The target was enoyl-CoA hydratase.

Target sequence: MPRMTKKTFQTLQDLSACVGQEVAVSDWITITQEQVNQFAEATGDHQWIHVDVERAKAGPFGAPIAHGFLTLSLLPKFFEAAIDVVESRMGVNYGMNRVRFMSPVPVGKRLRARMKLLSSEPIADDGFQMTWETTIELEGAAKPACVAESVARRYR

Starting minibinder sequence: QTIEDLLLFGYLFYQYAYNPAEEAEENDDDGAGENLEFAEEYFNKAKRYFQAVLARDNGNEDAKFYLN

Predicted structure:
């Protein structure tokens, strides 16, 4: 069974040398109705297409669909699972430059992330500000579920 | 399925079509061609849902807007 190996870097400088490259591809994760229901409860977004299983099943997707923001919210999970920087003490999700929700994510389908490092700049306090393009792929689909350009700060 | 359901499905496919169309503007001709094909597929799905709305409610303003 193929499994994506976590990429390990000893230093932030070693990771920074990968600017312009797809650094890692995560393993697949399954989106469950339980996750969607929990996200709906946490955010107050109970739109029926997400949480009314029988009504959504009758629609074009054959199942409820995940919130676009739930899909986006998985970025930290994908990064933590796919990339480790040994010297890094702390990381901060600093912001987002661009997000596009490209296709619906039916419950029961799997997602994985392709993570490309667009830039890395030294910052104060022994840190690096890194800009990532993450393509969240949907199992069996020609188009990704989501494409996001995010900004992270990591510190030694 | 209600008129509200059909409108939502039409709107969702319309929204998902928009992002490939936007990406086509940024690509060269070859990449633009693939994105335009994906956009057309989703636009056609959206159109069919809005047409189904008009079949049940021939005065529906939202469906008329998206079909024009």

All structures and binding outcomes described here were computed, and none was measured.

## Round 1: Q1F

With Q1F, binding to the target was likely to be comparable. In the starting design, the binder's loop residue Gln1 hydrogen-bonded to the backbone of target Ala58. Phenylalanine gave up that bond and lay against target Trp48, Ala58 and Gly59, apparently an even trade of polar for nonpolar contact. The starting design remained the current lead.

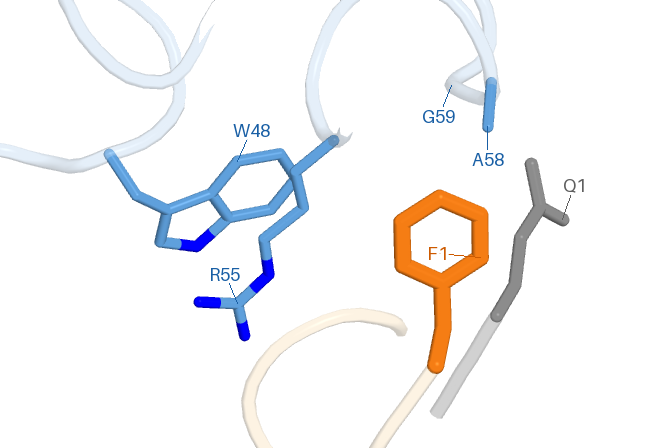
Q1F beside target Trp48, Arg55, Ala58 and Gly59, with the old side chain gray, the new one orange and target residues blue. Here and below, any dashes link polar atoms that lie close in one sampled model; some don't hold up in repeat predictions, and the text doesn't count them.

## Round 2: E4R+F13Y+Y16F

The E4R+F13Y+Y16F variant was predicted to bind worse than the current lead. In the binder's first helix, Glu4 had grazed target Arg55, Phe13 had rested on target Pro60 and Phe61, and Tyr16 had covered target Phe101 through Pro104. The variant could not be placed reliably. Charge repulsion or a misplaced hydroxyl may have contributed, but no single swap could be blamed.

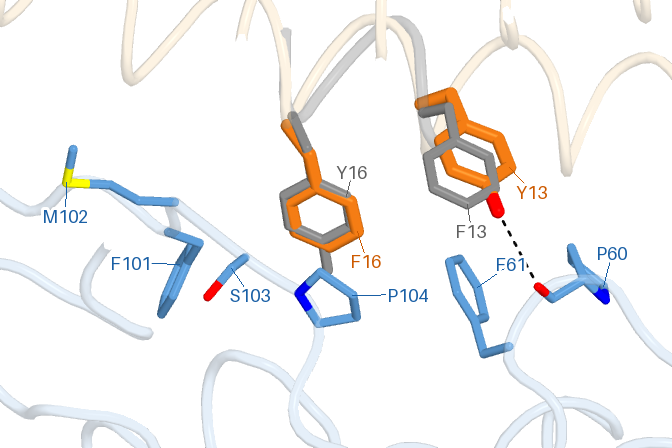
Y16F and F13Y with target Pro60, Phe61 and Phe101 through Pro104.

## Round 3: E22D+E26D+N35Y

E22D+E26D+N35Y in the binder left predicted binding as it was. None of the original residues had touched the target consistently. The two aspartates in the first helix brushed target Arg100 and Arg98, respectively, while Tyr35 in the second helix met target Met102 and Pro144. The extra contact brought no net benefit, and the swaps were not kept.

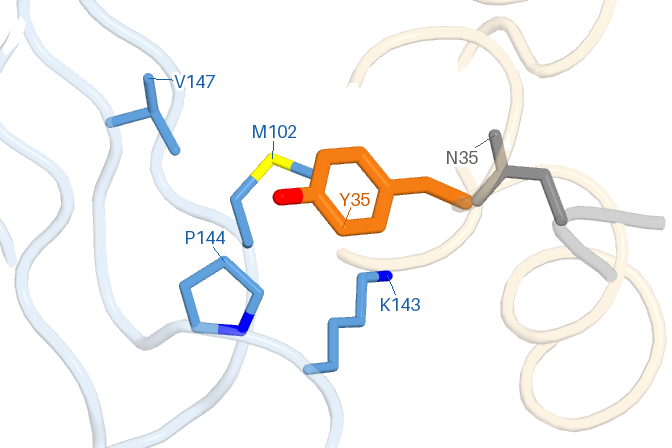
N35Y with target Met102, Lys143, Pro144 and Val147.

## Round 4: L12H

With L12H, binding was likely to be poorer. Leu12, in the binder's first helix, had leaned on target Phe61, and the histidine variant had no dependable placement. A polar ring is costly to remove from water without a hydrogen-bond partner, which may have made it a poor match for this hydrophobic spot.

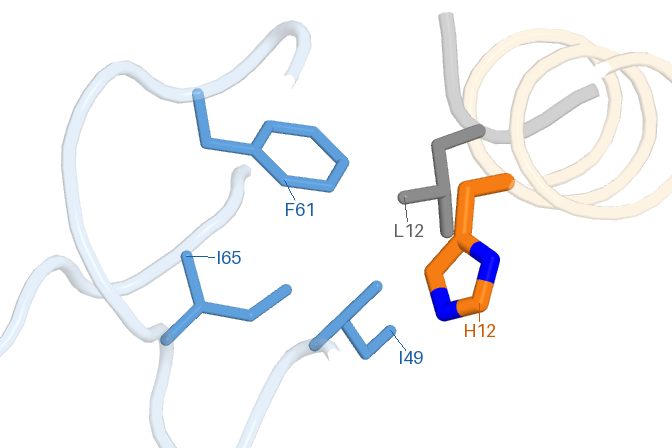
L12H with target Ile49, Phe61 and Ile65.

## Round 5: E4A+L12V+E23K

The E4A+L12V+E23K variant was expected to bind worse. Of these first-helix residues, Glu4 had skimmed target Arg55, Leu12 had met target Phe61, and Glu23 had lacked a regular partner. The new complex was too uncertain to interpret. Valine is shorter than leucine and less suited to a helix, but the two charge changes could also have been responsible.

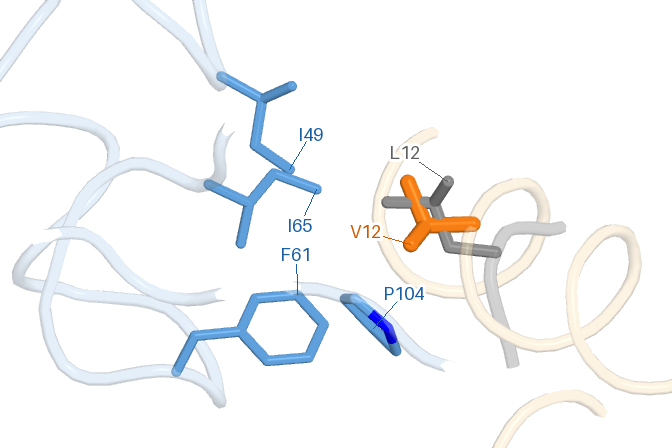
L12V with target Ile49, Phe61, Ile65 and Pro104.

## Round 6: E26D

E26D alone left modelled binding essentially unchanged. Neither glutamate nor the shorter aspartate made lasting contact with the target from this position in the first helix, and the charge was conserved. The starting design was still the current lead.

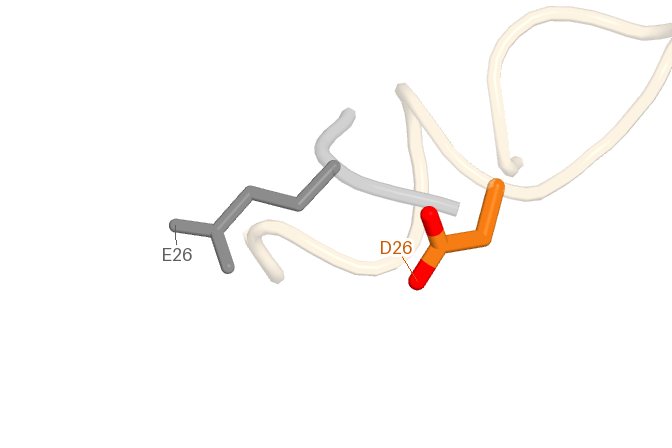
E26D, with the old binder laid onto the new pose and no target residue near enough to draw.

## Round 7: F13I+Y16L+F38W

With F13I+Y16L+F38W, binding was predicted to be poorer. The binder lost the rings of Phe13, which had faced target Pro60 and Phe61, and Tyr16, which had spanned target Phe101 through Pro104. In its second helix, Phe38 had touched target Ala142 and Lys143. No trustworthy arrangement emerged for the variant. Losing two broad aromatic faces was a plausible cause, although the swaps were not tested separately.

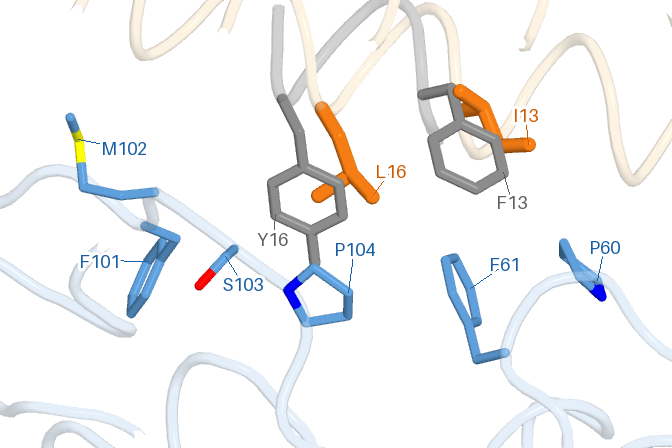
Y16L and F13I with target Pro60, Phe61 and Phe101 through Pro104.

## Round 8: F9L

The F9L variant was predicted to bind better. In the first helix, Phe9 had contacted target Trp48, Gly59 and Pro60, and leucine retained Trp48 and Pro60. Binder Asp5 gained a hydrogen bond to target Trp48, binder Glu23 reached target Met102, and binder Tyr16 exchanged target Phe101 for Phe61. The binder's Gln1 and Leu8 lost their links to target Ala58 and Trp48, respectively. The smaller side chain may have let this helix settle differently, and the variant became the current lead.

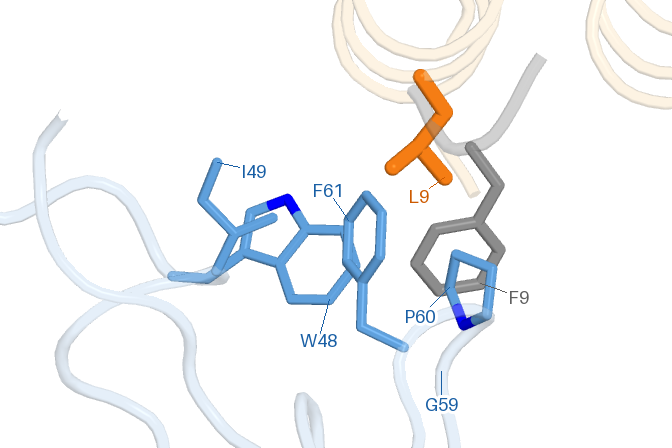
F9L with target Trp48, Ile49, Gly59, Pro60 and Phe61.

## Round 9: L8Y

L8Y in the binder greatly weakened predicted binding. Leu8, in the first helix, had sat against target Gln47 and Ile49, whereas the tyrosine variant found no convincing position on the target. The larger ring may have been hard to accommodate, and leucine stayed.

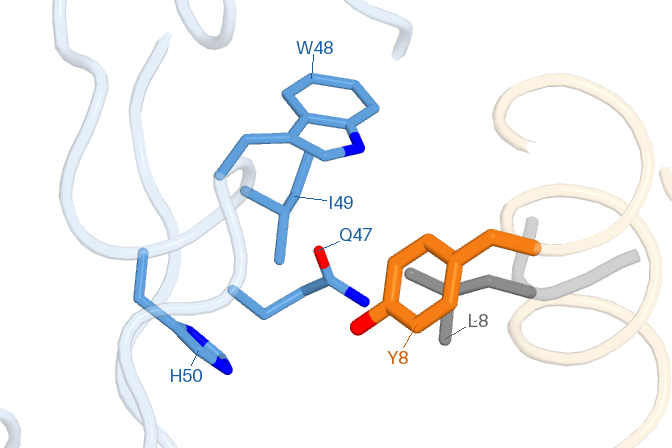
L8Y with target Gln47, Trp48, Ile49 and His50.

## Round 10: P20N

With P20N, binding was expected to be far better. Pro20, in the binder's first helix, had rested against target Met102 and Lys143. Asparagine instead hydrogen-bonded to the backbone of Met102, and binder Glu26 gained a salt bridge to target Arg100. Binder Leu8 shifted from target Ile49 to Trp48, and binder Tyr16 from target Phe61 to Phe101.

Proline lacks the amide hydrogen that a regular helix needs, so the swap may have eased the helix as well as adding a polar anchor. The design carrying F9L+P20N became the current lead.

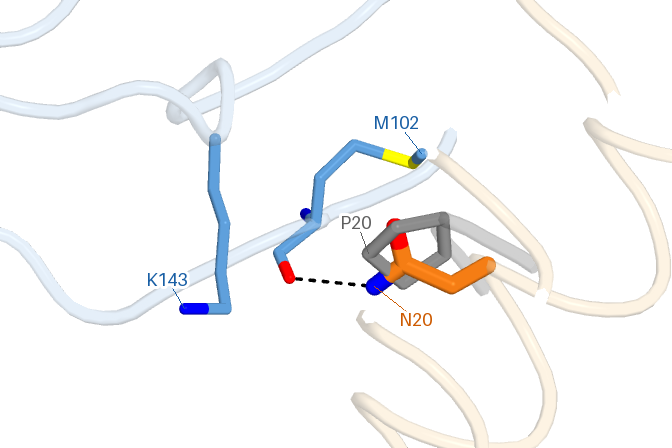
P20N with target Met102 and Lys143.

## Round 11: Q1F+L9F+F38W

The Q1F+L9F+F38W variant was computed to bind better. Binder Gln1 had by then no regular partner, whereas Phe1 lay on target Trp48, Ala58 and Gly59. The restored Phe9 touched target Trp48 and Pro60, as leucine had. Binder Trp38 kept target Ala142 and Lys143 and extended to Pro144.

Binder Leu12 also gained target Ile49, while the binder lost the Asp5 hydrogen bond, the Glu26 salt bridge and the contact of its Tyr49 with target Pro60. Broader nonpolar coverage may have outweighed those losses. All three swaps joined P20N in the current lead.

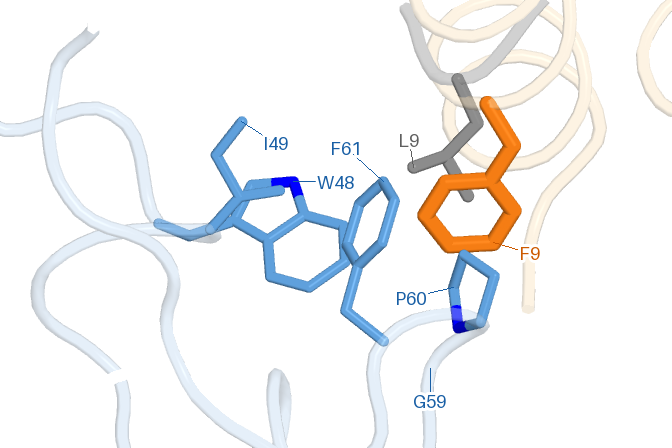
L9F with target Trp48, Ile49, Gly59, Pro60 and Phe61.

## Round 12: L8Y

L8Y in the new current lead weakened predicted binding. Leucine had touched only target Trp48, and tyrosine reached Gln47 and Ile49 as well. However, binder Asp5 lost its contact with target Trp48, and binder Leu12 its contact with target Ile49. The ring seemed to gain surface at its neighbours' expense, and it was not kept.

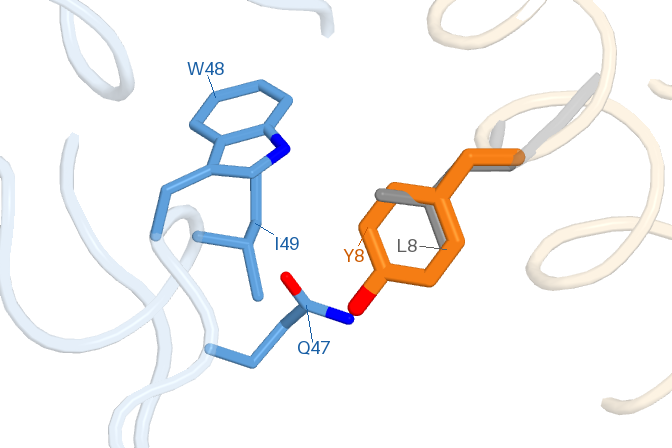
L8Y with target Gln47, Trp48 and Ile49.

## Round 13: E22D

The E22D variant was predicted to bind about equally well. Binder Glu22 had formed a salt bridge with target Arg100, which the shorter aspartate merely lay against. Binder Asn19 picked up contact with target Phe101, perhaps compensating. The current lead kept glutamate.

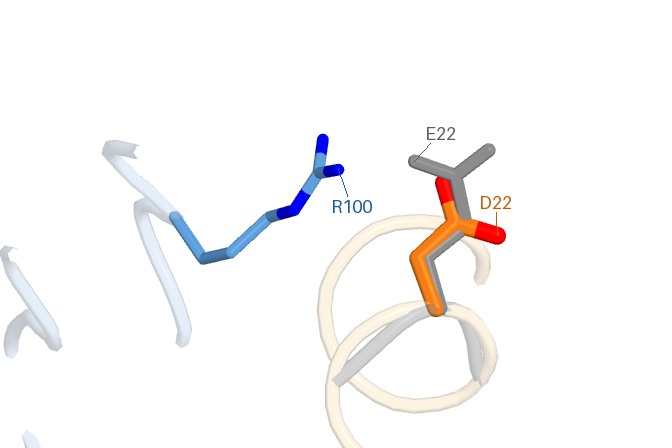
E22D with target Arg100.

## Round 14: N35Y

With N35Y, binding was likely to be comparable. Binder Asn35 had only brushed target Met102, and tyrosine made fuller contact with it. As in round 3, added contact here brought no evident advantage, so asparagine remained.

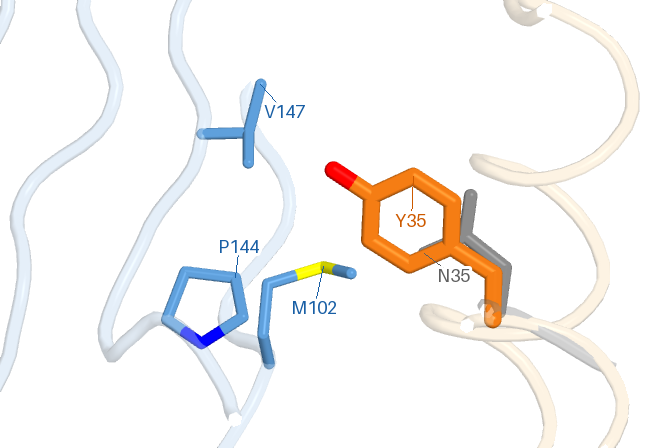
N35Y with target Met102, Pro144 and Val147.

## Round 15: Q15M

Q15M in the binder left computed binding much as it was. Gln15, in the first helix, had no consistent partner, and methionine just reached target Phe101. Binder Tyr49 regained target Pro60. These additions were apparently too marginal to matter, and the swap was dropped.

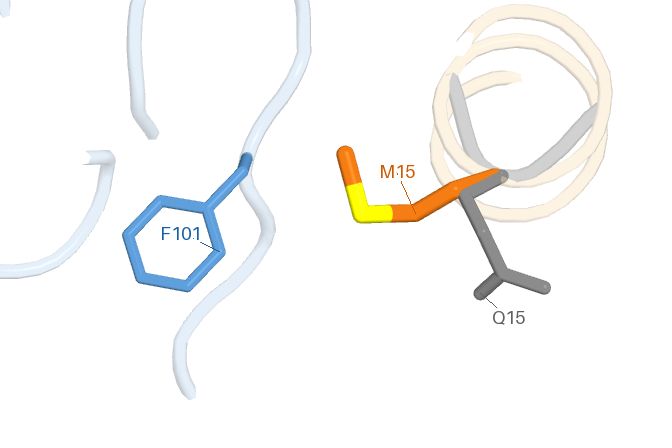
Q15M with target Phe101.

## Round 16: E41Y

With E41Y, binding was expected to be poorer. Glu41, in the binder's second helix, had formed a salt bridge with target Lys143, while the neutral tyrosine found no lasting partner. Binder Trp38 also lost target Pro144. Binder Asn20 gained a hydrogen bond to target Lys143, and binder Glu26 traded contact with target Arg98 for a salt bridge to Arg100. These gains seemed not to replace the lost charge pair, and glutamate stayed.

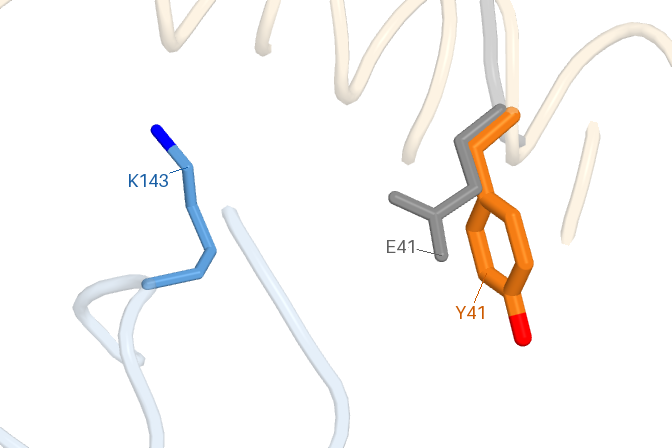
E41Y with target Lys143.

## Round 17: F1Q

The F1Q variant was modelled to bind about equally well. Glutamine exchanged the ring's contacts with target Trp48, Ala58 and Gly59 for a hydrogen bond to the Ala58 backbone. The binder's Phe9 and Tyr49 gained target Gly59 and Pro60, respectively, and its Leu12 lost target Ile49. Phe1 was retained, although this result suggested that the gain in round 11 owed more to F38W, L9F or their combination.

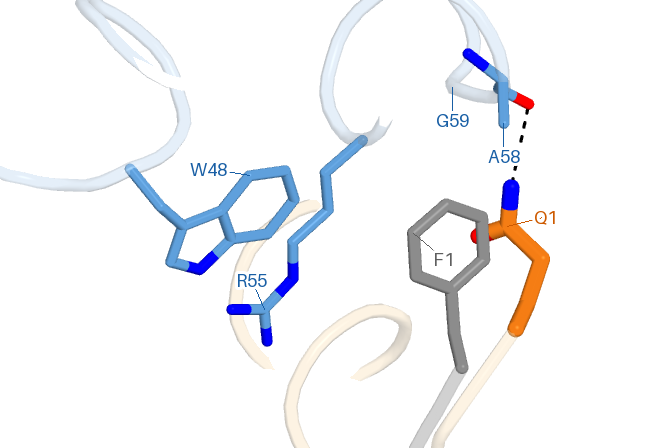
F1Q with target Trp48, Arg55, Ala58 and Gly59.

## Round 18: R48K

R48K in the binder made no appreciable difference to predicted binding. Neither arginine nor lysine engaged the target from this second-helix position, and the positive charge was preserved. The current lead stood.

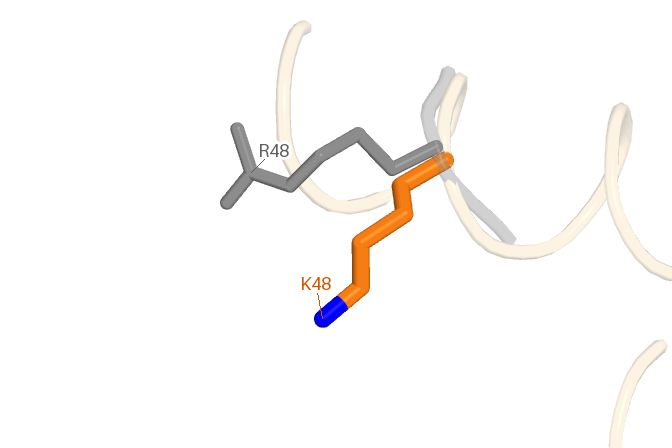
R48K in the binder, with no target residue near enough to draw.

## What the predictions favored

The best design differed from the start by Q1F+P20N+F38W. It was predicted to bind far better, and its interface was modelled with confidence.

Final sequence: FTIEDLLLFGYLFYQYAYNNAEEAEENDDDGAGENLEWAEEYFNKAKRYFQAVLARDNGNEDAKFYLN

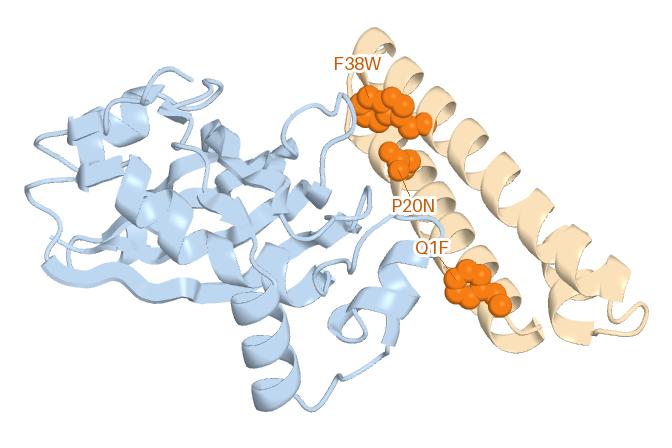
The whole final complex, with the target pale blue, the binder pale orange and side chains that differ from the start as orange spheres.

The predictions favored a first helix with a largely hydrophobic face. Binder Leu8, Phe9, Leu12 and Phe13 covered target Trp48, Ile49, Pro60 and Phe61, while binder Tyr16 lay along target Phe101 through Pro104. Binder position 9 accepted leucine or phenylalanine, and position 1 glutamine or phenylalanine. The clearest single gain came from asparagine in place of proline at position 20, where it hydrogen-bonded to the backbone of target Met102. Beside it, binder Asn19 bonded to the backbone of target Phe101. On the second helix, a large aromatic at position 38 covered target Ala142 through Pro144, although tryptophan was never tested alone.

Acidic binder residues met the target's surrounding positive charges: Asp5 paired with Arg55, Glu22 with Arg100, Glu23 and Glu26 with Arg98, and Glu41 with Lys143. The Glu41 pair appeared to matter, whereas Glu22 could be shortened without evident cost.

The predictions disfavored tyrosine at binder positions 8 and 41, histidine at 12, and the combinations that shortened Leu12 or altered Phe13 and Tyr16. Added contact at positions 15 and 35 earned nothing. Overall, they favored nonpolar side chains that fitted without crowding their neighbours, hydrogen bonds to the target's backbone, and a negative charge facing target Lys143.